The target was a bacterial EndoU nuclease domain-containing protein from Pseudomonadaceae, possibly a single domain of it.

Target sequence: MASLFSPGRGAGSKPSESGAKTTGKDYVDILSPDAKQHILYGDKPGSGGHMWPGQPGKTVFPQSWSADKIVHEVGDIATSPSTKWYAQTGTGGIYTGKGDPAKWVAYEVRDGVRMRVVYQPATGKVITAFPDNAPIPPYKPIK

Starting minibinder, 85 residues: SKDEKMFFVLSDLLEEFEEKLKKLDLKELKKEAKKIMEDFLKEFKEKLKKAGFSSKEEDDFIDDFEEDLENAVDNRMAYLKKLQQ

Computed backbone of the complex, before any changes:
């Protein structure tokens, strides 16, 4: 695992505690250009692309949300100290018990949209984010 | 980076997998989950082979995706069992 992935800024801690927060900006420390491309526009048919009009089978942000609005809300959720994180995989560490990079998930409502944000502490990066109203699985909270 | 883009591929497939699971009741899920997981693992391996990783890196990604698929099945099954009480 370590040979495949280098720890990013804030690896092993919540983004709000690691100094990963980028105030009033494009959140470059936690949302790479590639992650923004994936979330907003997608990489190919069926891949990401949650900005209106979206893709078939994918959730879509409201038409009124610009790319800048989506990036702001994702970054703000990811860097806010009030955000509650849950272990999508593992039990709250950087890696799962099998040694795979853990994925942490947050669910927050912004302007009436419930958003799911997926963060990978081993790299210090958001992997994806999208509107998600599905019942939330019984994930374990990150302390 | 190449690693980050592969995590996007993994995430997309997991989302699609989760959407397939939502269409199943508990009995169908128990019956079908393994086959659906095998189909998604095959698709991920095909995409992974095209990406130019070492054998060790490929194994790490495959282990990661397999764990995510198992977790998704477990969570979906737990949710459906709660609905039946």
């Amino acid at each position: 695992m370590a040979s495949l992935f280098s720890p990013g800024r804030g690896a092993g801690s919540k983004p709000s505690e690691s100094g990963a927060k980028t105030t009033g900006k494009d959140y470059v420390d936690i949302l790479s250009p590639d992650a923004k491309q994936h979330i907003l526009y997608g990489d190919k048919p069926g891949s990401g692309g949650h900005m209106w009009p979206g893709q078939p089978g994918k959730t879509v942000f409201p038409q009124s949300w610009s790319a800048d609005k989506i990036v702001h809300e994702v970054g703000d959720i990811a860097t806010s100290p009030s955000t509650k994180w849950y272990a999508q995989t593992g039990t709250g560490g950087i890696y799962t018990g099998k040694g795979d990079p853990a994925k942490w998930v947050a669910y927050e409502v912004r302007d009436g949209v419930r958003m799911r944000v997926v963060y990978q502490p081993a790299t210090g990066k958001v992997i994806t984010a999208f509107p998600d109203n599905a019942p939330i699985p019984p994930y374990k909270p990150i302390k | 980076s190449k690693d980050e883009k592969m995590f996007f591929v993994l995430s997309d497939l997991l989302e699609e997998f989760e959407e397939k699971l939502k269409k199943l009741d508990l009995k169908e899920l128990k019956k079908e989950a393994k086959k659906i997981m095998e189909d998604f693992l095959k698709e991920f391996k095909e995409k992974l082979k095209k990406a130019g990783f070492s054998s060790k890196e490929e194994d790490d990604f495959i282990d990661d995706f397999e764990e995510d698929l198992e977790n998704a099945v477990d969570n979906r099954m737990a949710y459906l069992k709660k609905l039946q009480q």

The site combined a helix, several strands and their surrounding loops. Binder helix 1 lay across target H38, K58, I127 and F130, while helix 3 ran from target L4 past K98, D100 and K103 to a proline-rich loop. All structures and binding changes described here were computed predictions rather than measurements. Each design was made from the incumbent, the best so far, and compared with it.

The first design carried D63→K in helix 3, where the aspartate had only grazed target D100. Its complex was predicted to form more readily, and it became the incumbent. The lysine made a salt bridge with target D100 and a hydrogen bond to the backbone of target K98, so the gain probably came from replacing a like charge with a complementary one.

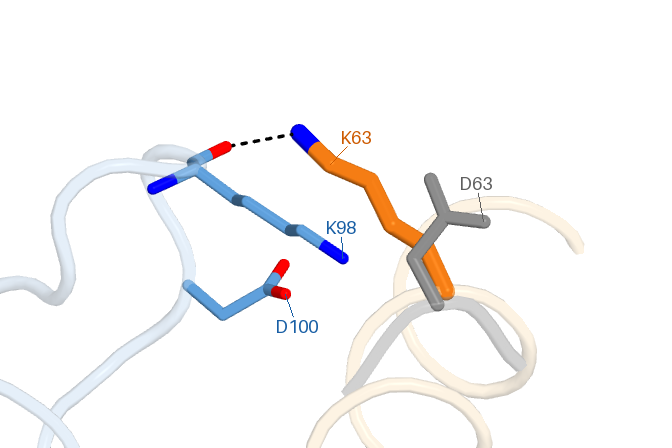
D63→K beside target K98 and D100, with the old side chain gray, the new one orange and target residues blue. Each close-up shows one of several predicted models, with close polar atoms joined by dashes; the text counts only contacts that most of the models share.

D64→M replaced the neighbouring aspartate, which rested against target D100 and P101 and formed a salt bridge with K103. The modelled interaction lost much of its strength against the incumbent. No reliable pose emerged, suggesting that a nonpolar side chain suited this charged patch poorly.

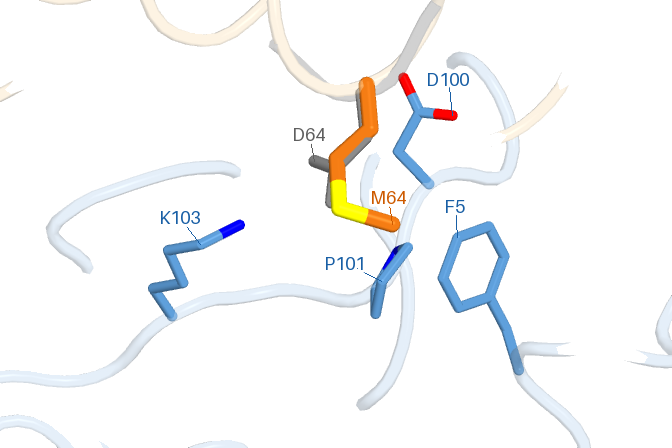
D64→M overlaid on the earlier pose, near target D100, P101 and K103.

N75→M changed a helix 3 residue that brushed target Q88, P137, P138 and Y139. The variant was predicted to bind tighter and became the incumbent. Methionine settled against both prolines and the tyrosine, whose rings probably suited a flexible, nonpolar chain better than a short amide.

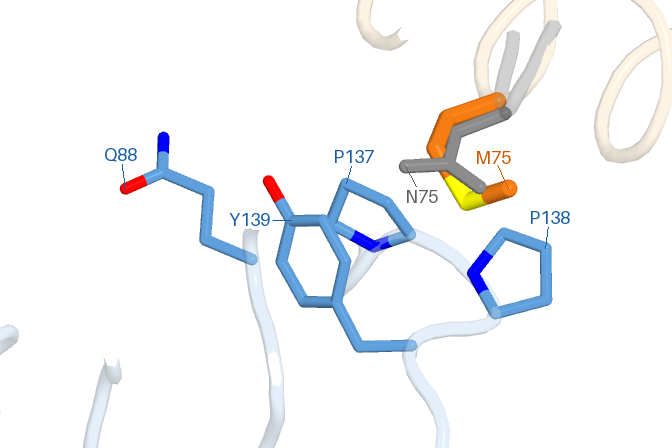
N75→M beside target Q88, P137, P138 and Y139.

One turn earlier, N71→V replaced an asparagine that hydrogen-bonded to the backbone of target Q88 and touched T89. Computed target engagement was comparable, and the incumbent stayed. Valine kept the T89 contact, and its nonpolar packing may have offset the lost bond.

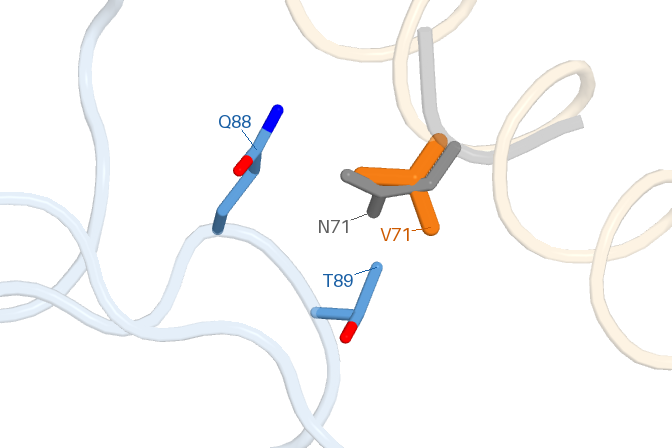
N71→V beside target Q88 and T89.

F8→Y + D64→Y + D68→N involved both contacting helices. Binder F8 had nestled among target D34, A35, H38 and I127, and both aspartates had paired with target K103. Predicted association deteriorated sharply, leaving no dependable pose. A hydroxyl in a close-packed site or the loss of two charges could have been responsible, but the effects were inseparable.

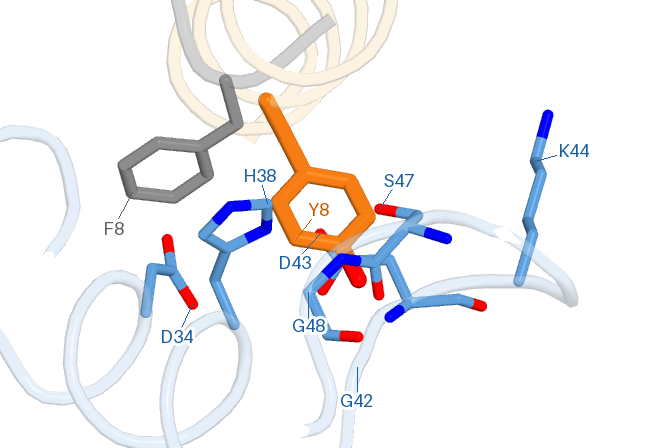
F8→Y overlaid on the earlier pose, near target D34, H38, D43 and S47.

In F7→L + K22→G + D64→N, the original residues had respectively touched target Q120, skimmed A134 and paired with K103. This complex was expected to form far less readily. Leucine made only marginal contacts, glycine made no steady ones, and asparagine touched target D100 without bridging to K103. Binder E15 also lost its salt bridge to target K58. Several losses probably added up, perhaps aggravated by glycine's tendency to loosen helices.

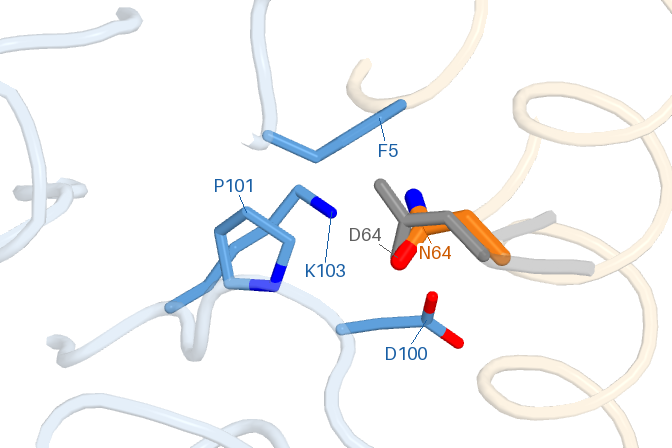
D64→N beside target F5, D100, P101 and K103.

E18→D + D68→K + N71→D altered the binder's partners for target R116, K103 and the Q88 backbone, respectively. The computed interaction was much weaker than the incumbent's, and the binder could not be placed with confidence. Setting a lysine opposite target K103 was a plausible cause, though either other mutation could have contributed.

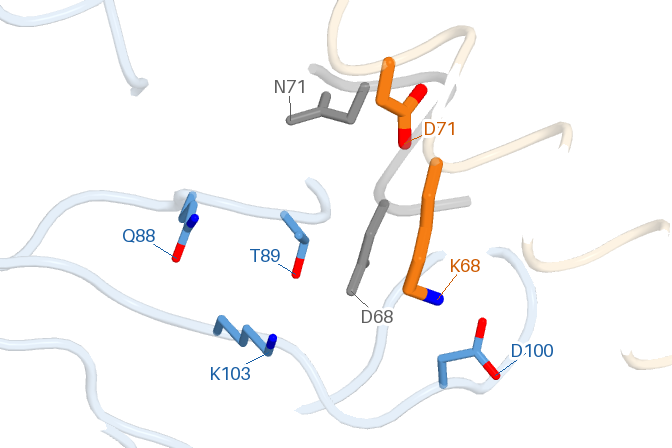
D68→K + N71→D beside target Q88, T89, D100 and K103.

Next came K5→E + L14→R + E67→L. Binder K5 had leaned on target D34, binder L14 had grazed target Q88, and binder E67 had hydrogen-bonded to target T96 while touching K98 and D100. The variant was predicted to bind far more weakly, with no settled pose. An extra acid near target D34 and the lost hydrogen bond were both possible reasons.

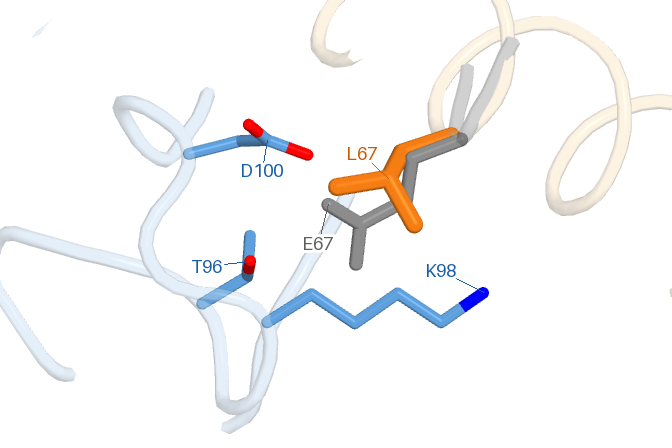
E67→L overlaid on the earlier pose, near target T96, K98 and D100.

D64→M then recurred in a binder that now carried M75, again removing the aspartate beside target D100, P101 and K103. Modelled engagement was greatly reduced. The binder took a different pose, with the methionine against target R116 and A134, which suggested that the aspartate had helped to set the original orientation.

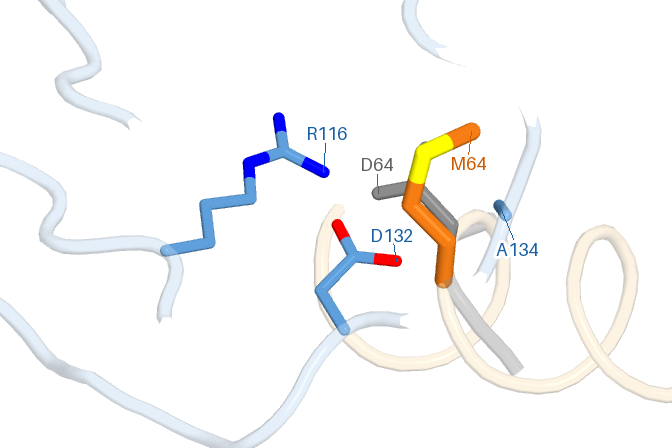
D64→M near target R116, D132 and A134, with the old binder overlaid on the variant's pose.

F8→W + S11→T + D12→S reshaped helix 1. Besides the phenylalanine's site by target H38, it affected light serine contacts with target I127 and T128 and the aspartate's hydrogen bond to target S47. Predicted association worsened greatly, and no pose was trustworthy. Tryptophan may have been too bulky, or serine an inadequate substitute for the acid.

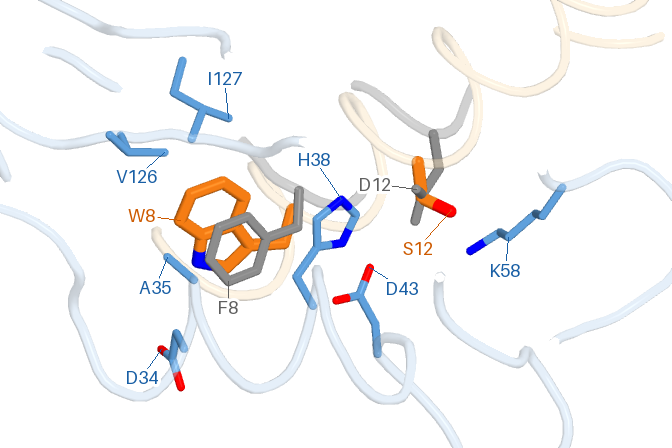
F8→W + D12→S near target D34, A35, H38, K58 and I127.

K22→R + E67→D + D68→E preserved every charge while changing reach. The old residues had respectively skimmed target A134, hydrogen-bonded to T96 and paired with K103. The complex was predicted to form more readily, and all three mutations passed into the incumbent. Arginine packed against target A134, the shorter acid formed a salt bridge with K98, and the longer acid reached T89 while retaining K103. Better-placed charges may have outweighed the losses: the T96 bond, the bridges from binder E18 and D64 to target R116 and K103, and binder M75's contact with target P137. No single mutation could be credited.

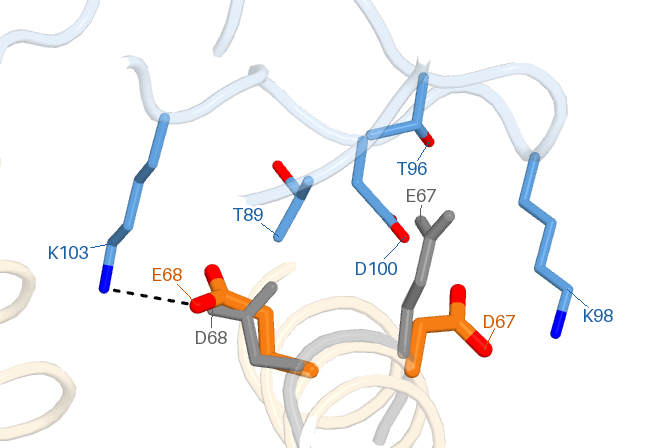
E67→D + D68→E beside target T89, T96, K98, D100 and K103.

N71→T replaced the asparagine bonded to the backbone of target Q88. The modelled interaction lost a great deal of strength. Threonine scarcely reached Q88, binder K63 lost its bonds to target K98 and D100, and binder F7 left target P101, although binder E18 regained target R116. Since valine had been tolerated in an earlier incumbent, this wider shift seemed a likelier cause than the missing Q88 bond alone.

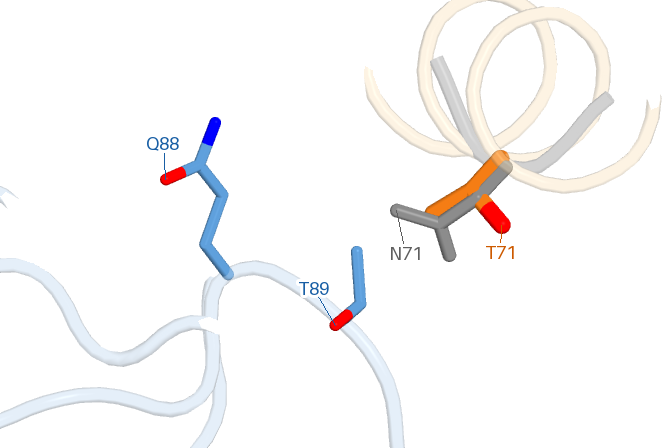
N71→T beside target Q88 and T89.

E18→D, now alone, shortened a helix 1 glutamate that made only glancing contact with target Q88, R116 and Y139. The variant was expected to bind much more weakly and had no reliable pose. Those slight contacts did not explain so large an effect.

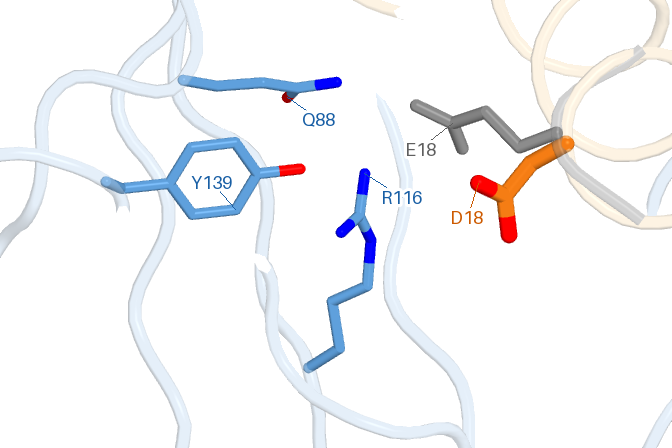
E18→D overlaid on the earlier pose, near target Q88, R116 and Y139.

E4→V + K56→L + M75→L replaced a glutamate hydrogen-bonded to target S32, a lysine against target M1 and the methionine on target P138 and Y139. Computed engagement fell far below the incumbent's, with the binder's placement uncertain. Loss of the polar bond or a poorer fit of branched leucine against the rings might have contributed.

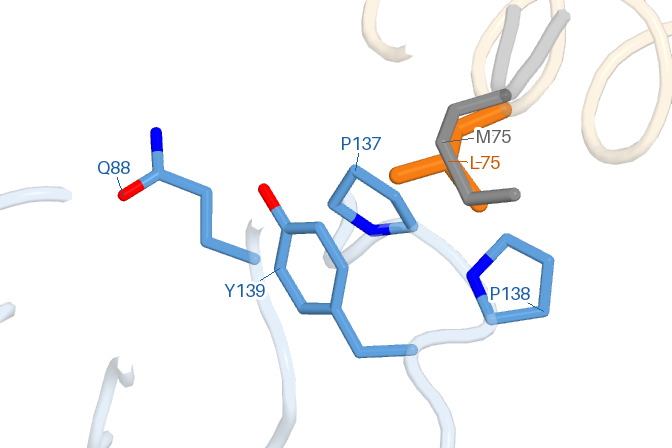
M75→L beside target Q88, P137, P138 and Y139.

E15→K reversed the charge of a helix 1 residue that paired with target K58 and lay against F130. Predicted association deteriorated severely, and no convincing pose remained. The mutation had probably turned an attraction into repulsion between two lysines.

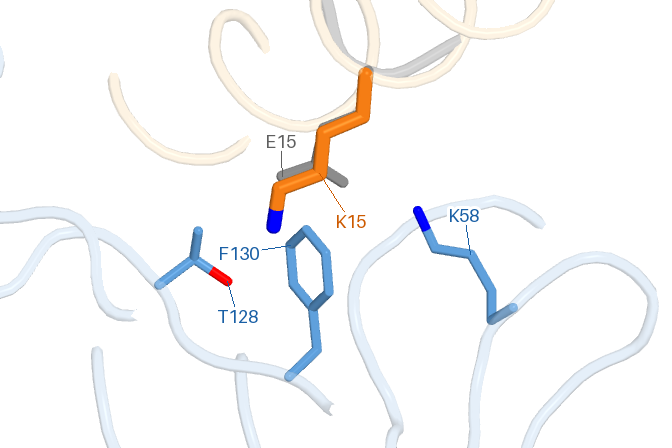
E15→K overlaid on the earlier pose, near target K58, T128 and F130.

E4→K replaced the helix 1 glutamate that hydrogen-bonded to target S32 and sat close to the like-charged D34. The complex was predicted to form far less readily, without a well-defined pose. The S32 bond may have mattered more than the repulsion, and an acid near a helix's amino terminus also tends to stabilize that helix.

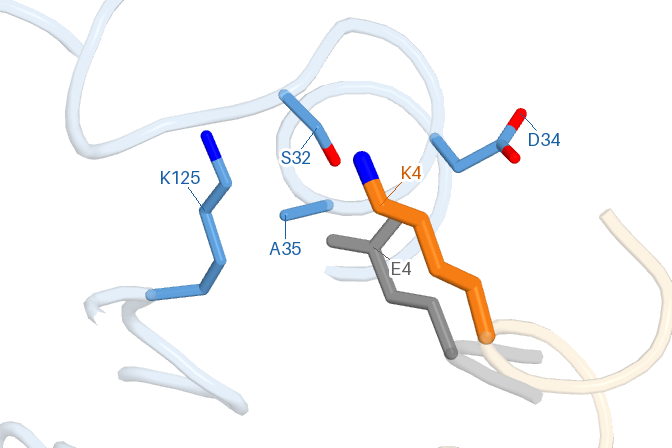
E4→K overlaid on the earlier pose, near target S32, D34, A35 and K125.

The best design overall carried K22→R + D63→K + E67→D + D68→E + N75→M. It had a confidently modelled interface and was predicted to bind far better than the starting minibinder.

Final sequence: SKDEKMFFVLSDLLEEFEEKLRKLDLKELKKEAKKIMEDFLKEFKEKLKKAGFSSKEEDDFIKDFEDELENAVDMRMAYLKKLQQ

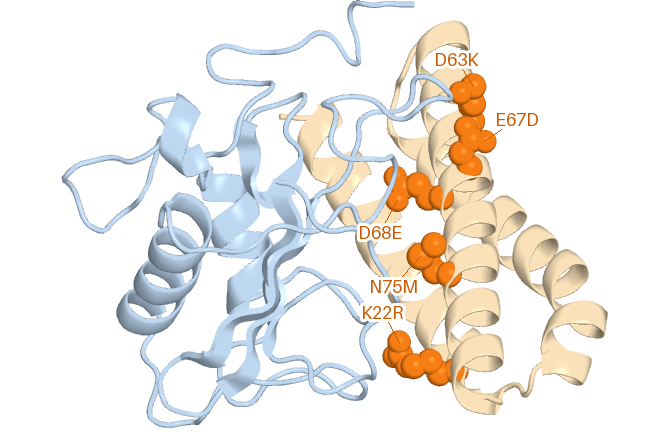
The final complex, with the target pale blue, the binder pale orange and side chains that differ from the start as orange spheres.

The predictions favored a binder with matched charges between nonpolar contacts. On helix 3, single mutations supported lysine at 63, facing target D100, and methionine at 75, against target P138 and Y139. Aspartate at 67 and glutamate at 68 met target K98 and K103, though they were favored only jointly with arginine at 22. Aspartate at 64 and asparagine at 71 were worth retaining.

On helix 1, the predictions favored glutamate at 4 by target S32, at 15 opposite target K58, and at 18 despite its sparse contacts. Binder F7 and F8 supplied aromatic packing and D12 supplied polar bonds, but these were varied only in combinations. The clearest changes to avoid were lysine at 4 or 15, a shorter acid at 18, methionine at 64 and threonine at 71. A nearby like charge was not reason enough to remove an acid that had a polar partner of its own.